# Design review: a minibinder against a probable chorismate pyruvate-lyase

A tryptophan on a β-strand marks this site on a probable chorismate pyruvate-lyase from Alteromonadaceae. Near it lie an open strand edge and the target's C-terminal helical region. All structures and binding effects described here were computed, and none has been tested by experiment.

Target sequence: MLDTSSLTERLQAHCRQFSVQVIGQARCALSVEETQKLGGIKEAVVREVILLGDGVPWVYARSVLPISMCEGAGAAFDGLGSQPLGKILFNDARFVRAPFELGRVTAPSELHTNWVNDAHMPLWGRRSVFHFEQQRLMVAEIFLPASPAYKHVVQGIHESI

Starting binder: SSKAAREREIRRRMFLAMLAGNDELAAKIRRENGIEGEPEILFIPADEVQSELPPEMFEGLLIWLSNGGTEASRRRFLELARRYLAKQ

Folding the sequences together gives this model.
Amino acid sequence: MLDTSSLTERLQAHCRQFSVQVIGQARCALSVEETQKLGGIKEAVVREVILLGDGVPWVYARSVLPISMCEGAGAAFDGLGSQPLGKILFNDARFVRAPFELGRVTAPSELHTNWVNDAHMPLWGRRSVFHFEQQRLMVAEIFLPASPAYKHVVQGIHESI
Amino acid sequence: SSKAAREREIRRRMFLAMLAGNDELAAKIRRENGIEGEPEILFIPADEVQSELPPEMFEGLLIWLSNGGTEASRRRFLELARRYLAKQ
Repeated sequence: MLDTSSLTERLQAHCRQFSVQVIGQARCALSVEETQKLGGIKEAVVREVILLGDGVPWVYARSVLPISMCEGAGAAFDGLGSQPLGKILFNDARFVRAPFELGRVTAPSELHTNWVNDAHMPLWGRRSVFHFEQQRLMVAEIFLPASPAYKHVVQGIHESI
Repeated sequence: SSKAAREREIRRRMFLAMLAGNDELAAKIRRENGIEGEPEILFIPADEVQSELPPEMFEGLLIWLSNGGTEASRRRFLELARRYLAKQ
């Protein structure tokens, strides 16, 4: 029910201009926790973006993607550029999402420093592992202070779950 | 219980404390269990929280955190969470 593409679509419905700012995309060594979540891979492409509604940062997203899915002919994320990752995940039925993890930023962080004026504001989010054939990828989304998650009525999800 | 089960229990208690707005309790739990230097973002599987909450409160949590929620549903969820945790 709750997936990355669904969140993207709901955010787009609440602004005139939805955009993606790519902060970075590079091969990175993974933490032990990330390695365990992704079935033992020790290096991946880490993609970080900000999702903006009308130029306002709403969501910080960190994606951990197998290198083979980002590079080479026929790679699922080849040429992604500034496209929202959820567009690909939603439109390809080979992606199967595992149940959500709930997230909380636990201390003042680089995320607070870079994107939040109040280093003590609690930030919440979610994380999902997606399965694609024999591979796994992971997407974490943290709602930034201006996000509808903290202050706006989001049409189409009132009282439903 | 296994070491993994104990770690999950500690993380669950911290998460519930933070959900209730009690960051002091969450910090206390972290210190008492030697979890200093933990990741900047704590993740916990949603189903590990589900058994600790009334069903309507868990549904509200999912709406709030997964779909961008409404201010009304966020407020309702936080109120329910505070009442539930106050009875602990």

In the starting model, the 88-residue binder paired its strand and flanking residues with the backbone of target F100, L102, R104 and T106. Binder F15 and L19 in helix 1, and W64 and L65 in helix 3, gathered around the tryptophan, target W124. Each mutant was built from and compared with the reference, meaning the best design up to that point.

## The binder strand

F43->N, in the binder strand, scored far below the starting design. The phenylalanine had lain against target E101, G103, R127 and A140, whereas the mutant could not be placed reliably on the target. A small polar amide was probably a poor substitute for a ring covering this part of the sheet.

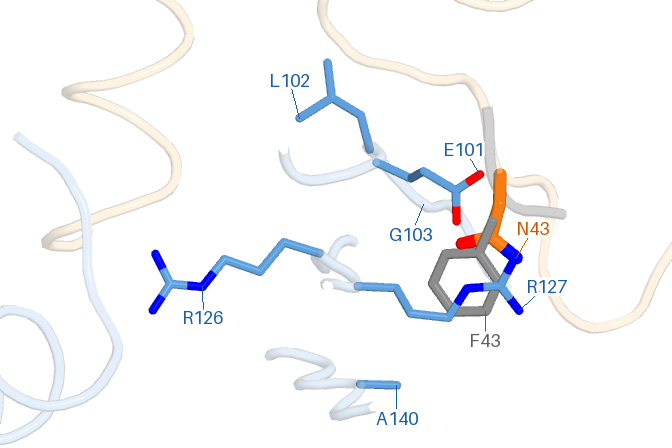
F43->N is shown with target E101, G103, R127 and A140, with the old side chain gray, the new one orange and target residues blue. Only one of the repeated predictions is pictured each time, with dashes for its possible hydrogen bonds; the text counts only contacts that most of the models share.

The pair L42->I and T70->I was predicted to destabilize the complex. Binder L42 had made a backbone hydrogen bond from the strand to target R104, and loop residue T70 had touched target H158. No dependable binding geometry emerged, and the loss could not be assigned to either mutation.

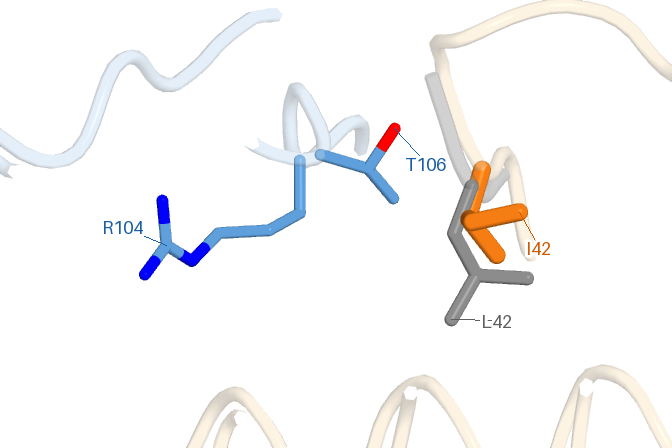
L42->I is shown beside target R104 and T106.

## Helix 4 and the preceding loop

R74->D, in helix 4, brought a large predicted gain and became the reference. The arginine had only grazed target Y150, and the aspartate had no consistent partner. The binder shifted, however, bringing its F15 against target R104 and its W64 against target A149, while its L65 backbone hydrogen-bonded to target R126. The charge reversal may have favored this placement, but local contacts did not explain the gain.

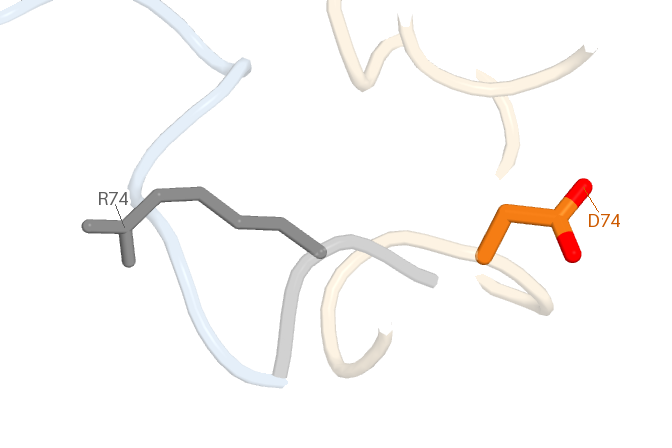
R74->D is shown with the old binder laid onto the new pose and no target residue close enough to draw.

G68->E, in the loop before helix 4, scored far below the reference. The glycine's backbone hydrogen bond with target A149 gave way to glancing contacts with target S5, R10 and R97. As the binder moved, its T70 left target H14 and P148, and its L78 left target W124. The loop may have needed glycine's small size or conformational freedom.

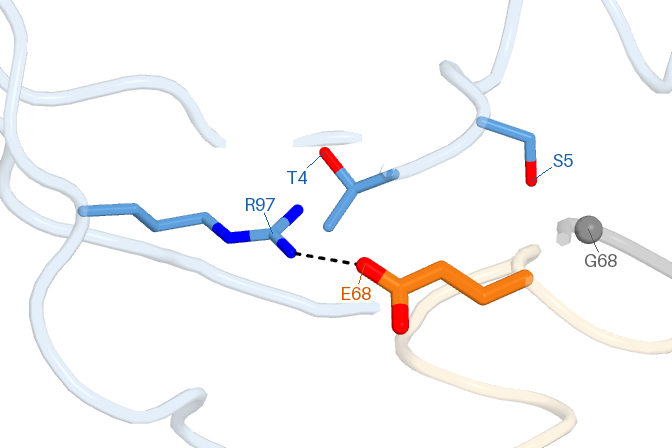
G68->E is shown near target T4, S5 and R97, with the old binder laid onto the new pose.

## Helix 1, the strand and the loop between them

E40->Y, just before the binder strand, gave a predicted loss. Tyrosine kept the backbone pairing with target T106 and rested against target P108 and S109, but a second hydrogen bond to T106 and one to the target E110 backbone disappeared. Binder P39 also lost its bond to T106. The added packing apparently did not repay these polar contacts.

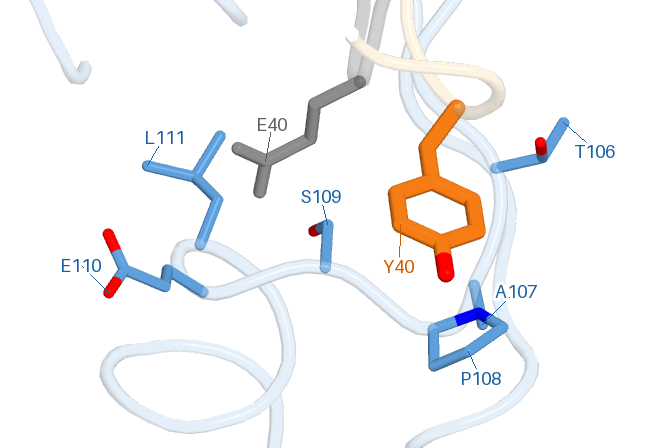
E40->Y is shown along target residues T106 to L111.

Together, F15->L and L19->I in helix 1 were predicted to destabilize the complex strongly. Binder F15 had covered target L102, G103, R104 and W124, a patch that leucine scarcely reached, while I19 still met W124. The bond between binder G68 and target A149 was also lost. Removing the ring was a plausible cause, although neither mutation was tried alone.

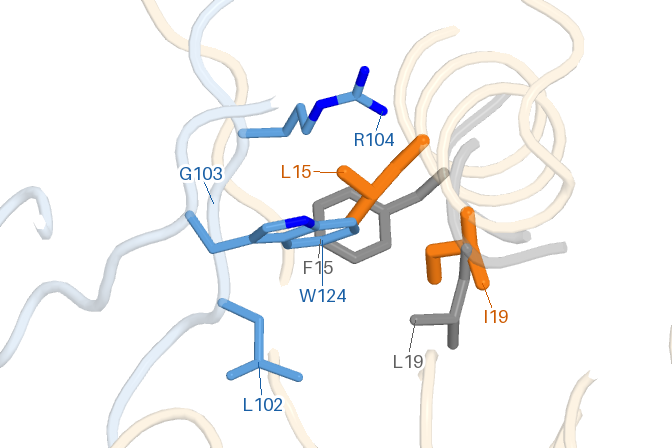
F15->L and L19->I are shown with target L102, G103, R104 and W124.

A mutant combining E40->W in the loop with R75->M in helix 4 scored below the reference. Tryptophan lay against target V105 and S109 and kept the backbone pairing, but forfeited the same hydrogen bonds as tyrosine had. Binder position 75 traded target K151 for H152. The parallel with E40->Y suggested that aromatics suited this loop poorly, though the methionine may have contributed.

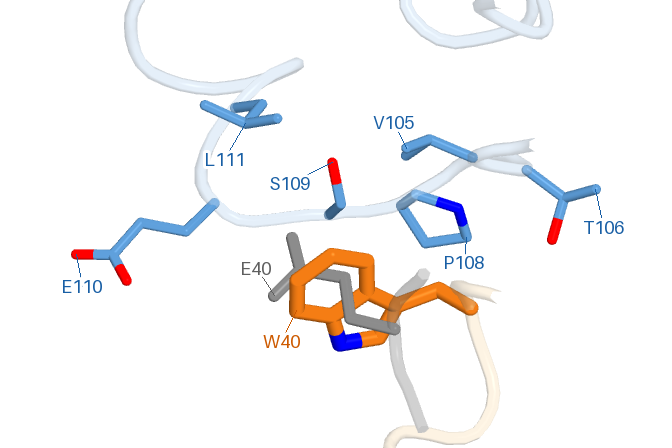
E40->W is shown with target V105, T106, S109 and E110.

N22->F in helix 1 and F43->W in the strand produced a predicted gain, and both were carried forward. Where the asparagine had made no lasting contact, F22 covered target L102, G103, R104 and W124. W43 retained its predecessor's partners and added target L102, G125 and I142. The pose shifted, and binder F15 moved from target L102, G103 and R104 to P122, V153 and I157. Both new rings lay over glycine, whose lack of a side chain probably left room for them, but their contributions were not separated.

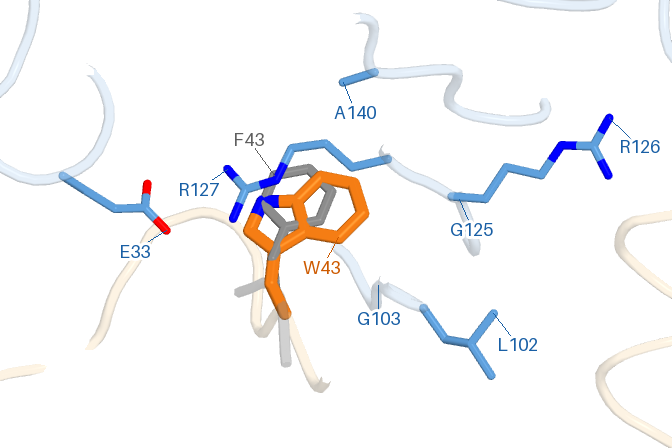
F43->W is shown with target L102, G103, G125, R126, R127 and A140.

Shortening a helix 1 side chain with L19->A caused a large predicted loss. Leucine had bridged target R104, P122 and W124, while alanine only brushed W124. The binder moved, and its F15 slid from target P122, V153 and I157 back to L102. The leucine's bulk seemed to hold helix 1 in its new position.

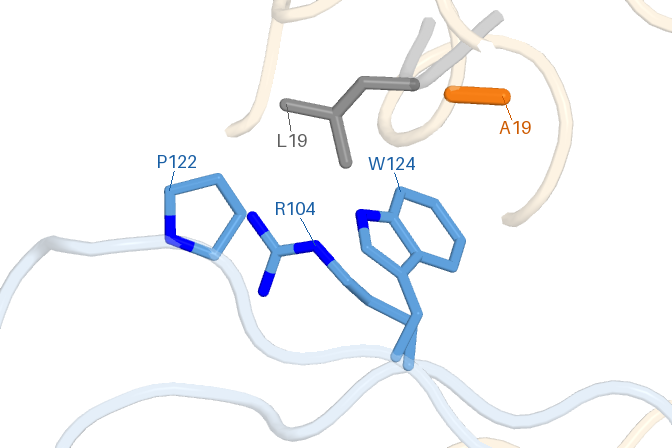
L19->A is shown with target R104, P122 and W124.

L42->T scored about level with the reference and was not kept. Threonine preserved the strand's backbone bond with target R104 but gave up packing against target T106, and binder I41 lost touch with target G103. The backbone appeared to matter more here than the side chain. Since threonine and isoleucine are both β-branched, branching alone was unlikely to explain the earlier loss with L42->I and T70->I.

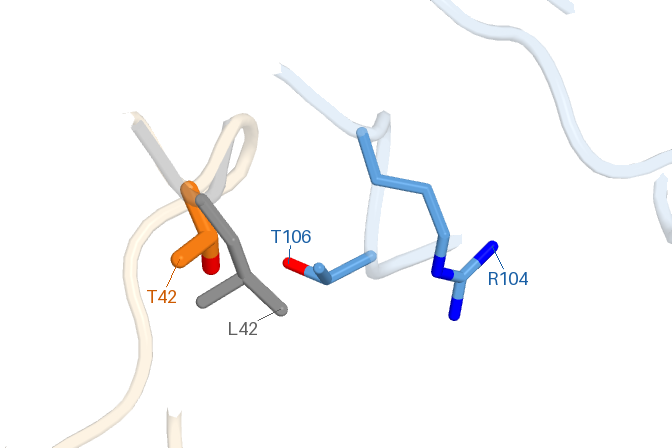
L42->T is shown beside target R104 and T106.

## The faces of helices 3 and 1

W64->F, in helix 3, left predicted binding essentially unchanged, so the reference stood. The smaller ring met the same target residues, W124 and V153, suggesting that the full indole was dispensable. New contacts from binder R12 to target I157 and from binder A46 to target L102 brought no evident benefit.

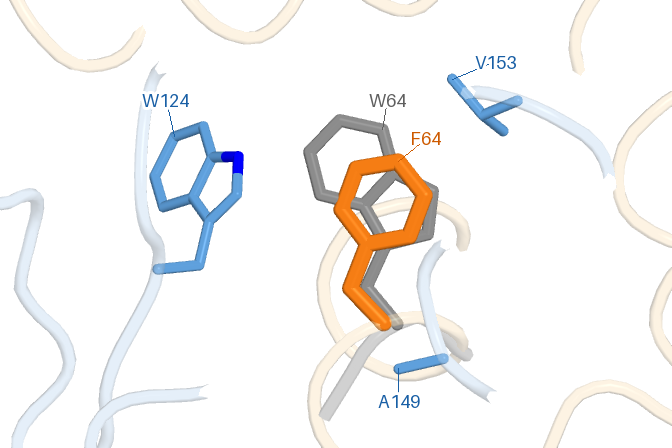
W64->F is shown with target W124, A149 and V153.

At the same position, W64->M was predicted to stabilize the complex and joined the reference. Methionine stayed against target W124 and reached Y150 in place of V153. With the two aromatics performing alike, the advantage may have come from a flexible nonpolar chain fitting where rigid rings could not.

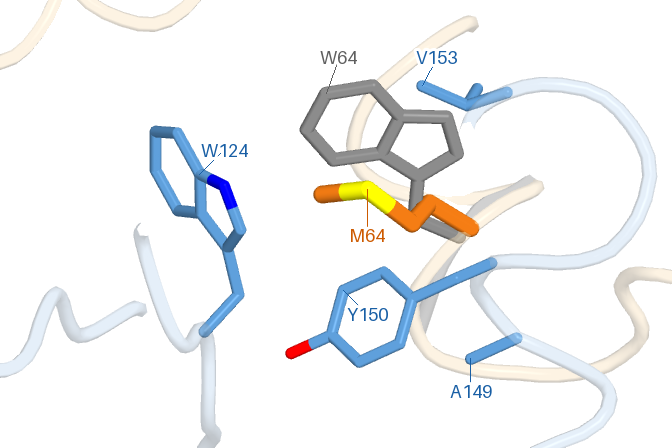
W64->M is shown with target W124, A149, Y150 and V153.

Back in helix 1, F22->D scored far below the reference. Aspartate kept none of the ring's contacts with target L102, G103, R104 and W124. In the altered pose, binder L19 and D23 also stopped packing against R104. A short, charged group probably could not cover this largely nonpolar patch, even with an arginine nearby.

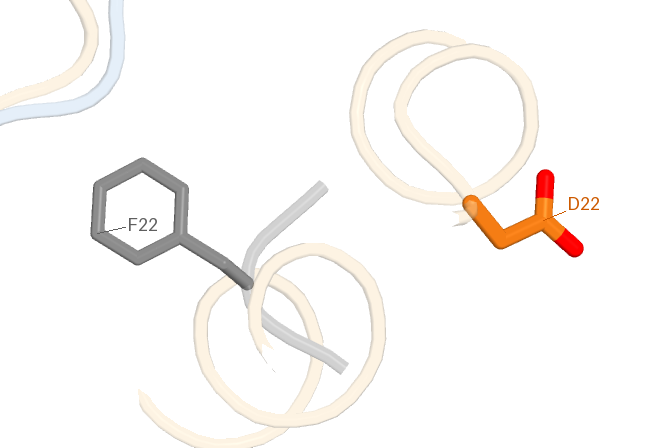
F22->D is shown with the old binder laid onto the new pose and no target residue near enough to draw.

## The strand and its surrounding loop and helices

R8->K in helix 1 with W43->E in the strand gave a large predicted loss. Binder R8 had formed a salt bridge with target E159, and W43 had spread across the sheet around target G103 and G125. The mutant had no trustworthy placement. Because lysine keeps the positive charge and F43->N had fared similarly, the glutamate was the likelier cause, though it was not isolated.

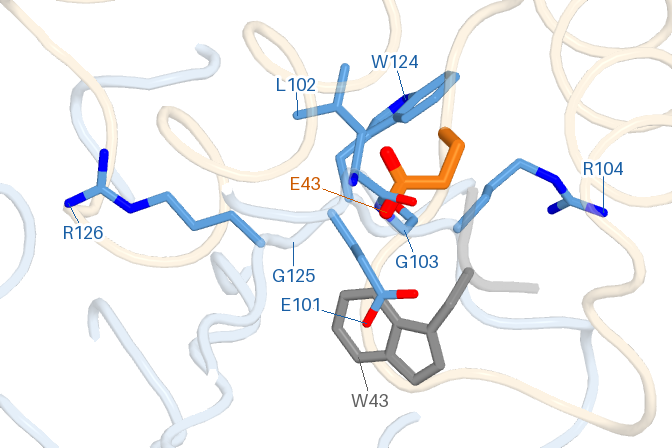
W43->E is shown with target E101 to R104 and W124 to R126, with the mutant laid onto the earlier design's pose.

E38->R, in the loop before the strand, yielded neither a clear predicted gain nor a loss and was not retained. Packing against target T106 was exchanged for a hydrogen bond to the target A107 backbone. This position seemed to accept either charge.

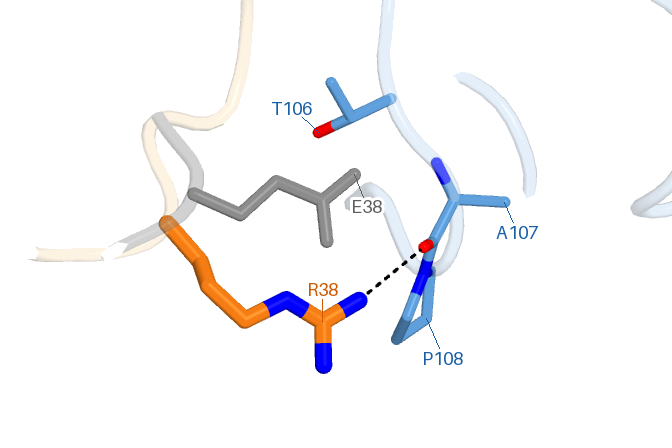
E38->R is shown with target T106, A107 and P108.

P39->G in that loop and P45->M in the strand were together predicted to destabilize the complex greatly. Glycine lost the proline's backbone bond to target T106. Methionine settled against target P99 and E101, where P45 had only skimmed F100 and E101. The binder shifted, and its L19, F22 and D23 each lost contacts. One or both prolines may have kept the segment rigid enough for pairing.

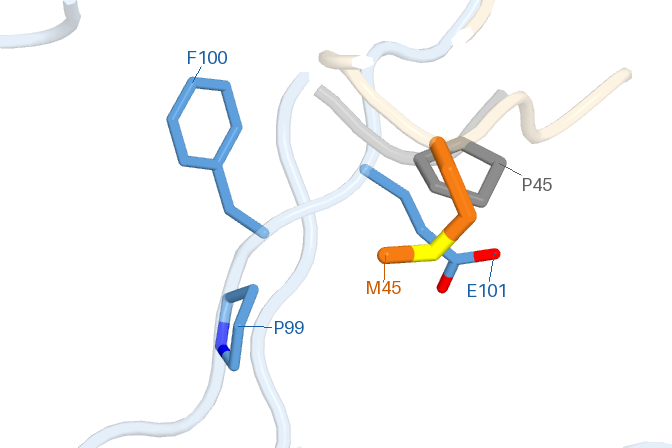
P45->M is shown with target P99, F100 and E101.

The combination of F22->I in helix 1 and L65->Q in helix 3 scored far below the reference. Isoleucine made no persistent contact in place of the ring. Binder L65 had nestled against target W124, G125 and F143, with a backbone bond to R126, whereas glutamine merely grazed target H14 in a shifted pose. Either loss of nonpolar packing could have been responsible.

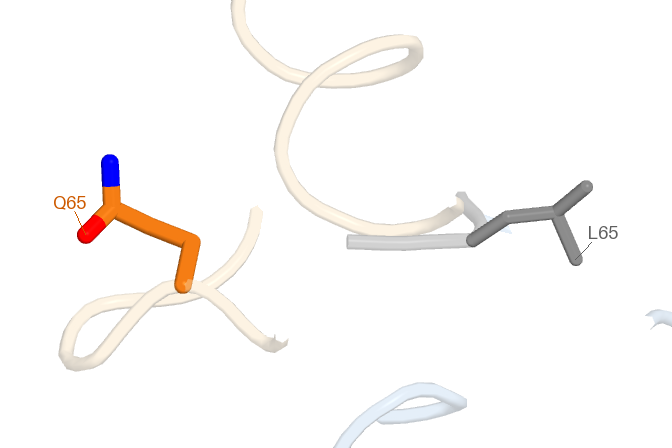
L65->Q is shown with the old binder laid onto the new pose and no target residue within drawing range.

## The whole interface

The best design carried N22->F, F43->W, W64->M and R74->D. It scored far above the start, and its interface was modeled with confidence.

Final binder: SSKAAREREIRRRMFLAMLAGFDELAAKIRRENGIEGEPEILWIPADEVQSELPPEMFEGLLIMLSNGGTEASDRRFLELARRYLAKQ

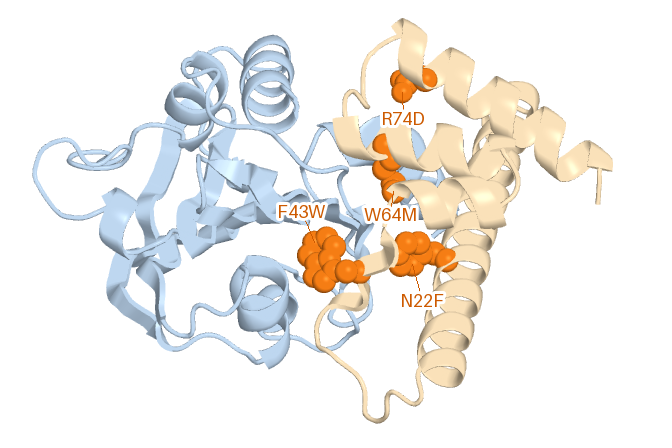
The final complex is shown with the target pale blue, the binder pale orange and the side chains that differ from the start as orange spheres.

The predictions favored a binder whose backbone at positions 40, 42, 44 and 46 paired with the target edge from T106 to F100. They favored a large aromatic at binder position 43, over target G103 and G125, and another at 22, beside target L102 and W124. Around W124, the preferred binder side chains were nonpolar: phenylalanine at 15, leucine at 19 and 65, and methionine over either ring tried at 64.

At the margins, the models preferred binder E40 for its hydrogen bonds, and aspartate over arginine at 74, where it ultimately bonded to target H152. Binder positions 38 and 42 tolerated arginine and threonine, respectively. The predictions argued against small or polar replacements in the nonpolar center, aromatics at 40, glutamate in place of G68, and replacing P39 and P45 together.